Engineer: The target is the exosome complex exonuclease Rrp41 from a Euryarchaeota archaeon.

Target sequence: MGYGDYQCMDENGIREDGRKADEMRPVEIECGVVPVADGSAYIKWGKNEAIAAVYGPMEAHPRKIQRQDRAILDVRYNMAPFSTSDRIRPGFNRRSREISKVTRDALESVVDLELYPRSKIRVEIEIICAEAGTRCCGITAASVALADAGIPMSDMVVSVAAGKCNGIVLMDLNKPEDNYGEADLPMGILPMTDELVFLQMDGDLSMEEFQLAWDYNVKAAHEVHAIMVEALQKRYGGES

Starting minibinder: MIFLIKTKDLIIEIDVDKKTIKAEGGVILYKDSSGIFIMEDENGNELTTLRAKVTKENFAEVLVEMVEKLLSQ

Analyst: All structures and binding effects here are computed predictions, not laboratory measurements.

Engineer: Does the binder swap Tyr30Trp make it stronger or weaker?

Analyst: Neither; it is predicted to be about on par, so the starting design remains the current lead. On binder strand 4, Tyr30 hydrogen-bonds to target Lys101 and lies against Val102, Asp105 and Phe198. Tryptophan keeps only the Asp105 and Phe198 contacts, so a larger ring seems to offer no net gain.

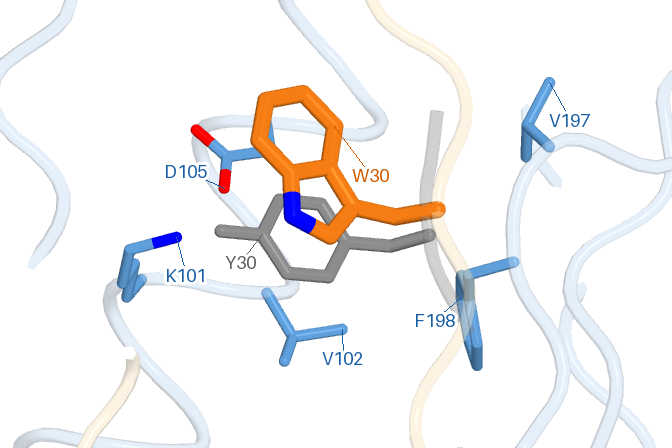
Tyr30Trp, with the old side chain gray, the new one orange, and target residues including Lys101, Asp105 and Phe198 blue. Only one of the repeated predictions is pictured each time, with dashes for its possible hydrogen bonds; the text follows the consensus of the predictions, so the two can differ.

Engineer: True or false: Ile21Val would outperform the current lead.

Analyst: False, it is predicted to do far worse. Ile21, on strand 3, rests against target Met201 and Met207 while its backbone pairs with Leu205. Valine is a carbon shorter and may fill that greasy patch poorly, but the variant cannot be placed reliably, so its contacts are unknown.

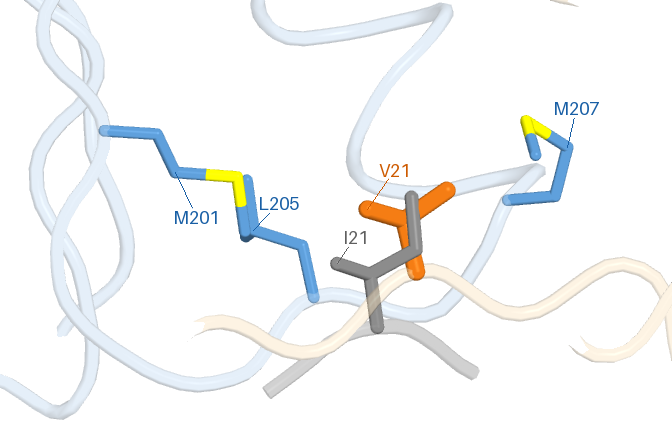
Ile21Val with target Met201, Leu205 and Met207.

Engineer: What would you expect Tyr30Arg to do to binding?

Analyst: Probably strengthen it, and this becomes the current lead. Arginine trades tyrosine's hydrogen bond and ring contacts for a salt bridge with target Asp105 and packing along Lys101. The backbone of binder Gly44 also gains a hydrogen bond to that lysine. The new charge pair plausibly outweighs repulsion from target Lys101 and Arg104.

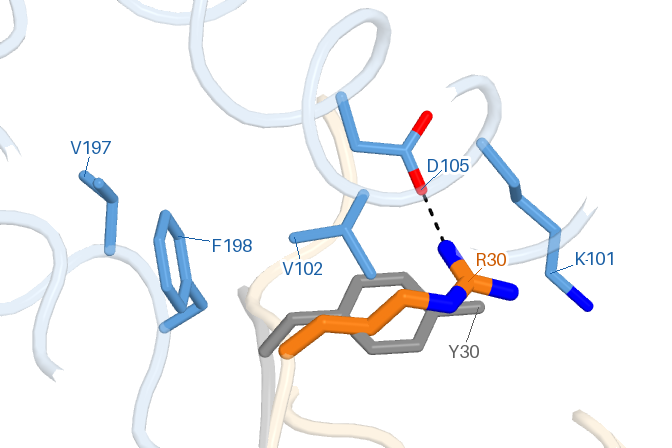
Tyr30Arg with target Lys101, Val102, Asp105 and Phe198.

Engineer: Rate Ser33Arg: helps, hurts or neutral?

Analyst: It helps in the prediction, and joins Arg30 in the current lead. This loop serine only grazes target Arg70 and Glu108. Arginine reaches far enough to form a salt bridge with target Glu114, lean on Leu113 and hydrogen-bond to the backbones of Glu108 and Val111, apparently offsetting the like charge of Arg70 nearby.

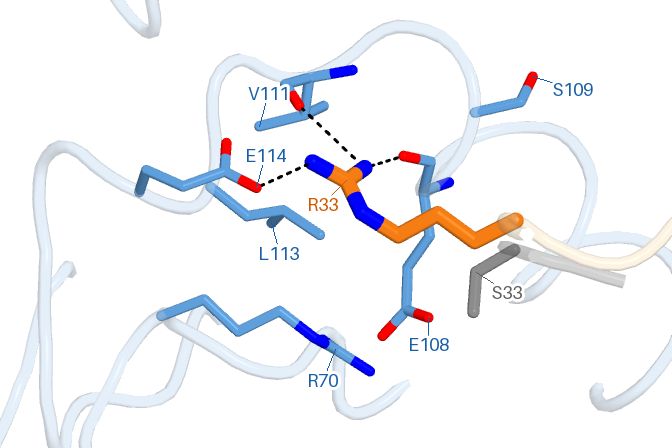
Ser33Arg with target Arg70, Glu108, Val111, Leu113 and Glu114.

Engineer: Would Lys31Pro hurt how the binder sticks?

Analyst: Yes, it's predicted to hurt badly. Lys31, on strand 4, forms a salt bridge with target Glu195 and meets Val197 through both packing and a backbone hydrogen bond. No dependable bound structure emerges for proline. It lacks both the charge and a backbone amide hydrogen, so it may disrupt the strand pairing.

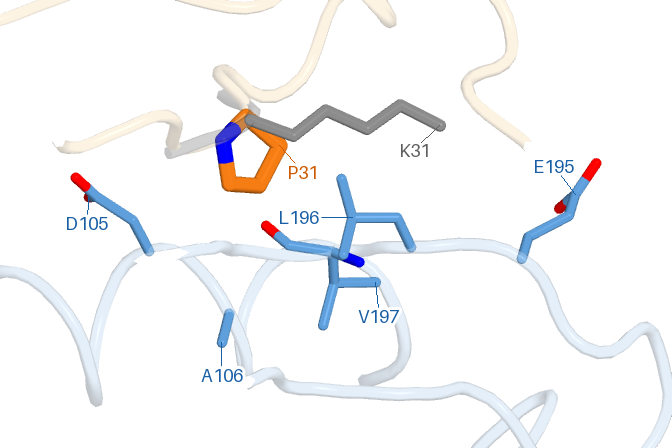
Lys31Pro with target Glu195, Leu196 and Val197.

Engineer: Does Arg33Lys impair binding?

Analyst: Yes, predicted binding is severely impaired. Lysine keeps the salt bridge to target Glu114 and the bond to Val111, but loses the Glu108 bond and the Leu113 contact. Some packing elsewhere goes too. Charge alone seems insufficient in this loop, where arginine's broad, flat tip can engage more partners.

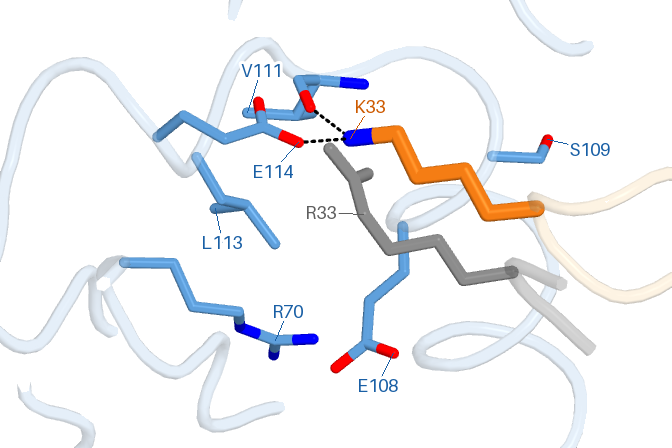
Arg33Lys with target Glu108, Val111, Leu113 and Glu114.

Engineer: Is the Lys22Pro variant stronger or weaker than the current lead?

Analyst: Much weaker, as modelled. Lys22, on strand 3, only brushes the target around Asp204, as does proline. However, binder Thr20 loses contact with target Ser206, and binder Val27 with target Met201. Proline probably distorts a strand whose neighbouring residues bond to the target's backbone.

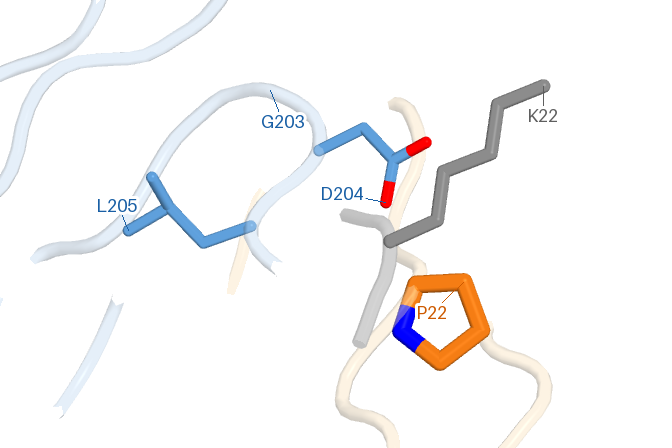
Lys22Pro with target Gly203, Asp204 and Leu205.

Engineer: True or false: Arg30His would bind better than the current lead.

Analyst: False, it is expected to fall far behind. Histidine touches target Phe198 and hydrogen-bonds to Asp105, but the salt bridge is gone. Histidine is short and mostly uncharged. Together with the tyrosine and tryptophan results, that suggests this position benefits more from a long, positive side chain than from a ring.

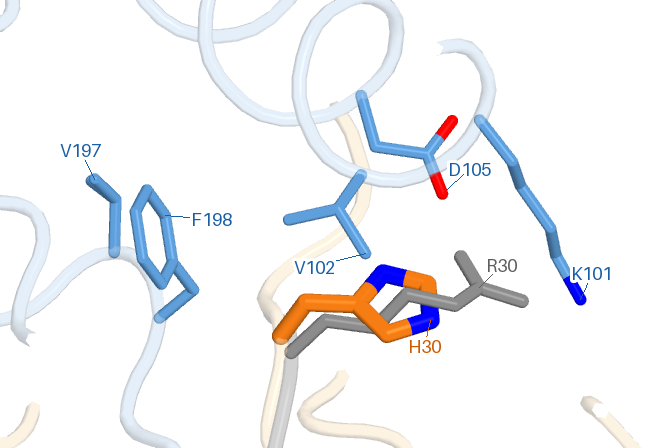
Arg30His with target Lys101, Asp105 and Phe198.

Engineer: What should Ile28Leu do to binding strength, if anything?

Analyst: The prediction is that it weakens it. On strand 4, Ile28 lies against target Glu98 and Gln200, whereas leucine keeps only Gln200. Binder Ala23 also loses contact with target Met201. Isoleucine branches next to the backbone, which may suit both the strand and this surface better.

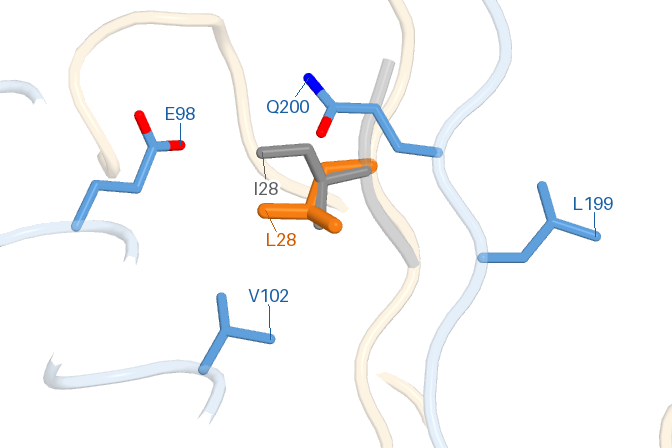
Ile28Leu with target Glu98 and Gln200.

Engineer: How do you rate Gly44Pro: helpful, harmful or neutral?

Analyst: Very harmful to computed binding. The backbone of this loop glycine hydrogen-bonds to target Lys101, which proline hardly reaches. The rigid ring may prevent the loop from taking the shape that bond requires.

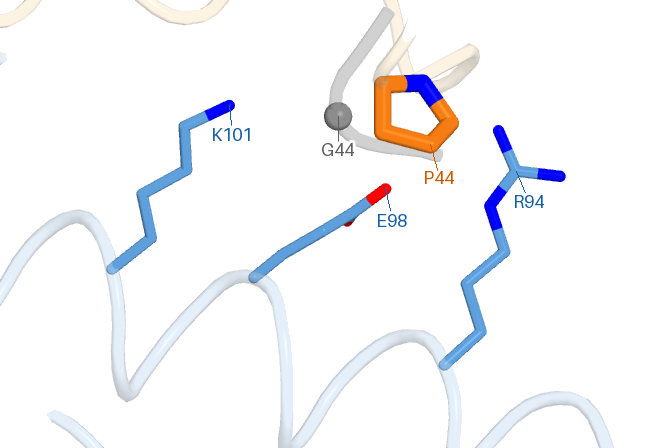
Gly44Pro with target Arg94, Glu98 and Lys101.

Engineer: Would Leu29Ile loosen the binder's hold?

Analyst: Yes, it's predicted to. Both residues make the same backbone hydrogen bond from strand 4 to target Leu199, so the contacts do not explain the drop.

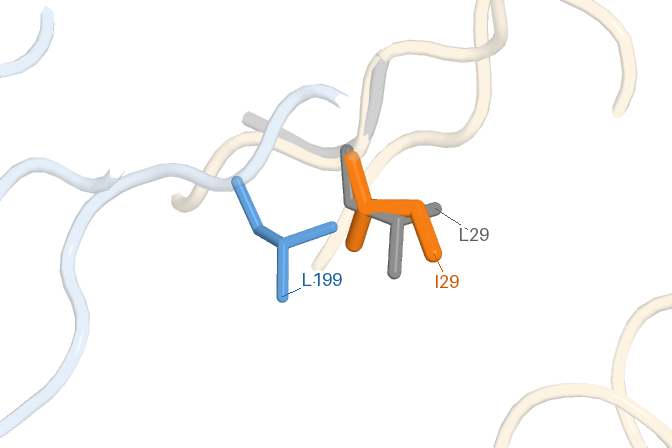
Leu29Ile with target Leu199.

Engineer: This step repeats Ile21Val, now with Arg30 and Arg33 in the binder. Does it impair binding?

Analyst: Yes, modelled binding again falls sharply. Valine keeps its contact with target Met201 and its backbone bond to Leu205, but no longer reaches Met207. Binder Ala23 also loses its packing, and a new bond from binder Lys56 to target Gln211 does not compensate. This supports the idea that isoleucine's extra carbon matters.

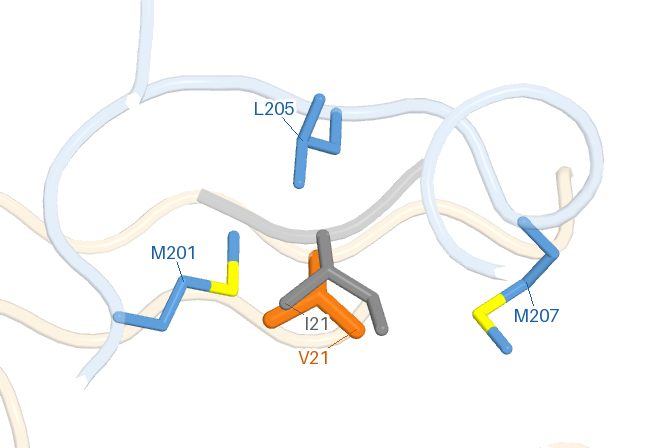
Ile21Val with target Met201, Leu205 and Met207.

Engineer: Is Arg33Gly stronger or weaker than the current lead?

Analyst: Far weaker, by prediction. Glycine makes no lasting target contact, giving up arginine's salt bridge, hydrogen bonds and packing. Binder Val27 also loses its backbone bond and packing with target Met201, so removing the loop's anchor may unsettle strand 4.

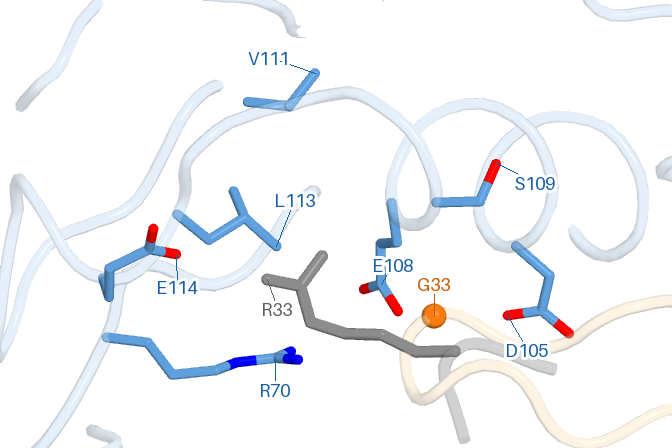
Arg33Gly with target Glu108, Val111, Leu113 and Glu114.

Engineer: True or false: Ala60Glu would outperform the current lead.

Analyst: False, it is predicted to underperform by a wide margin. Both side chains touch target Met207 from helix 1. Although new contacts appear elsewhere, binder Ala23 and Val27 stop packing against target Met201, and binder Ile28 against target Glu98. A larger, charged group beside the nonpolar Met207 may shift how the binder sits.

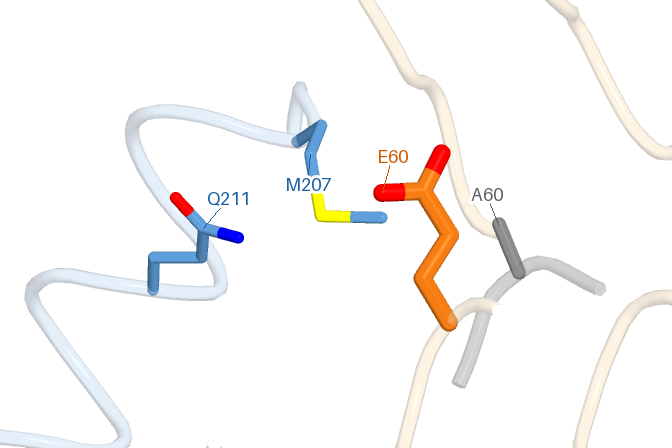
Ala60Glu with target Met207 and Gln211.

Engineer: What effect on binding would you expect from Val27Met?

Analyst: A large predicted gain, making this the current lead. Methionine keeps the backbone bond from strand 4 to target Met201, though not valine's packing against it. Binder Gly25 gains a backbone hydrogen bond to target Asp202, and binder Arg33 settles against target Arg70. The flexible side chain may let the binder seat better, but the contacts do not fully explain so large a change.

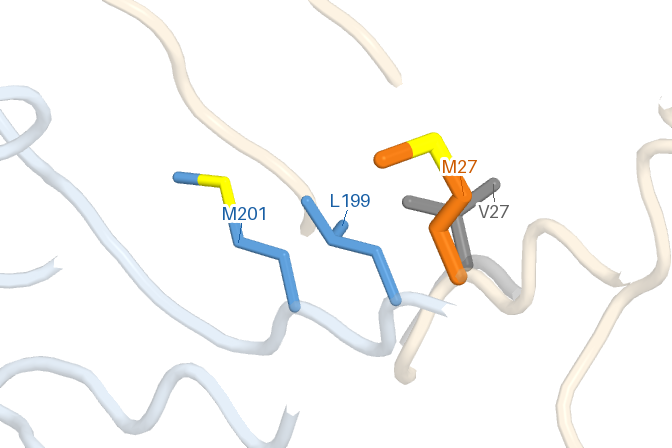
Val27Met with target Leu199 and Met201.

Engineer: Which design is best overall?

Analyst: The one carrying Tyr30Arg + Ser33Arg + Val27Met, which is predicted to bind far better than the start, with a confidently modelled interface.

Final sequence: MIFLIKTKDLIIEIDVDKKTIKAEGGMILRKDRSGIFIMEDENGNELTTLRAKVTKENFAEVLVEMVEKLLSQ

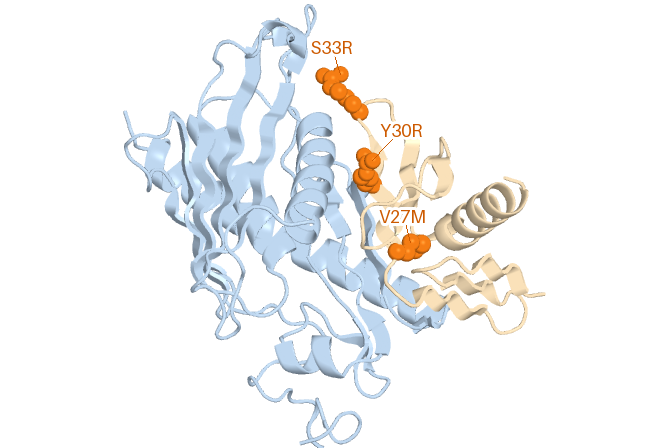
The final complex, with the target pale blue, the binder pale orange and the side chains from Tyr30Arg + Ser33Arg + Val27Met as orange spheres.

Engineer: What does this target want from a binder?

Analyst: The predictions favor backbone pairing along the target's stretch from Val197 to Met207, through binder positions 19, 21 and 23 on strand 3 and 27, 29 and 31 on strand 4. Among the nonpolar side chains tried, they prefer Ile21 spanning target Met201 and Met207, along with Met27, Ile28, Leu29 and a small Ala60. Binder Phe37, Val54, Lys56 and Phe59 also contact the target, but no swap tests them.

They also favor arginine at binder position 30, facing target Asp105, and at 33, facing target Glu114 and Leu113. The final model retains both salt bridges, though not Arg33's earlier bonds to the target backbone.

They disfavor proline at binder positions 22, 31 and 44, glutamate at 60, a ring in place of Arg30 and glycine in place of Arg33. Even the conservative swaps Ile21Val, Ile28Leu, Leu29Ile and Arg33Lys weaken predicted binding, so side-chain shape appears to matter here alongside charge and hydrophobicity.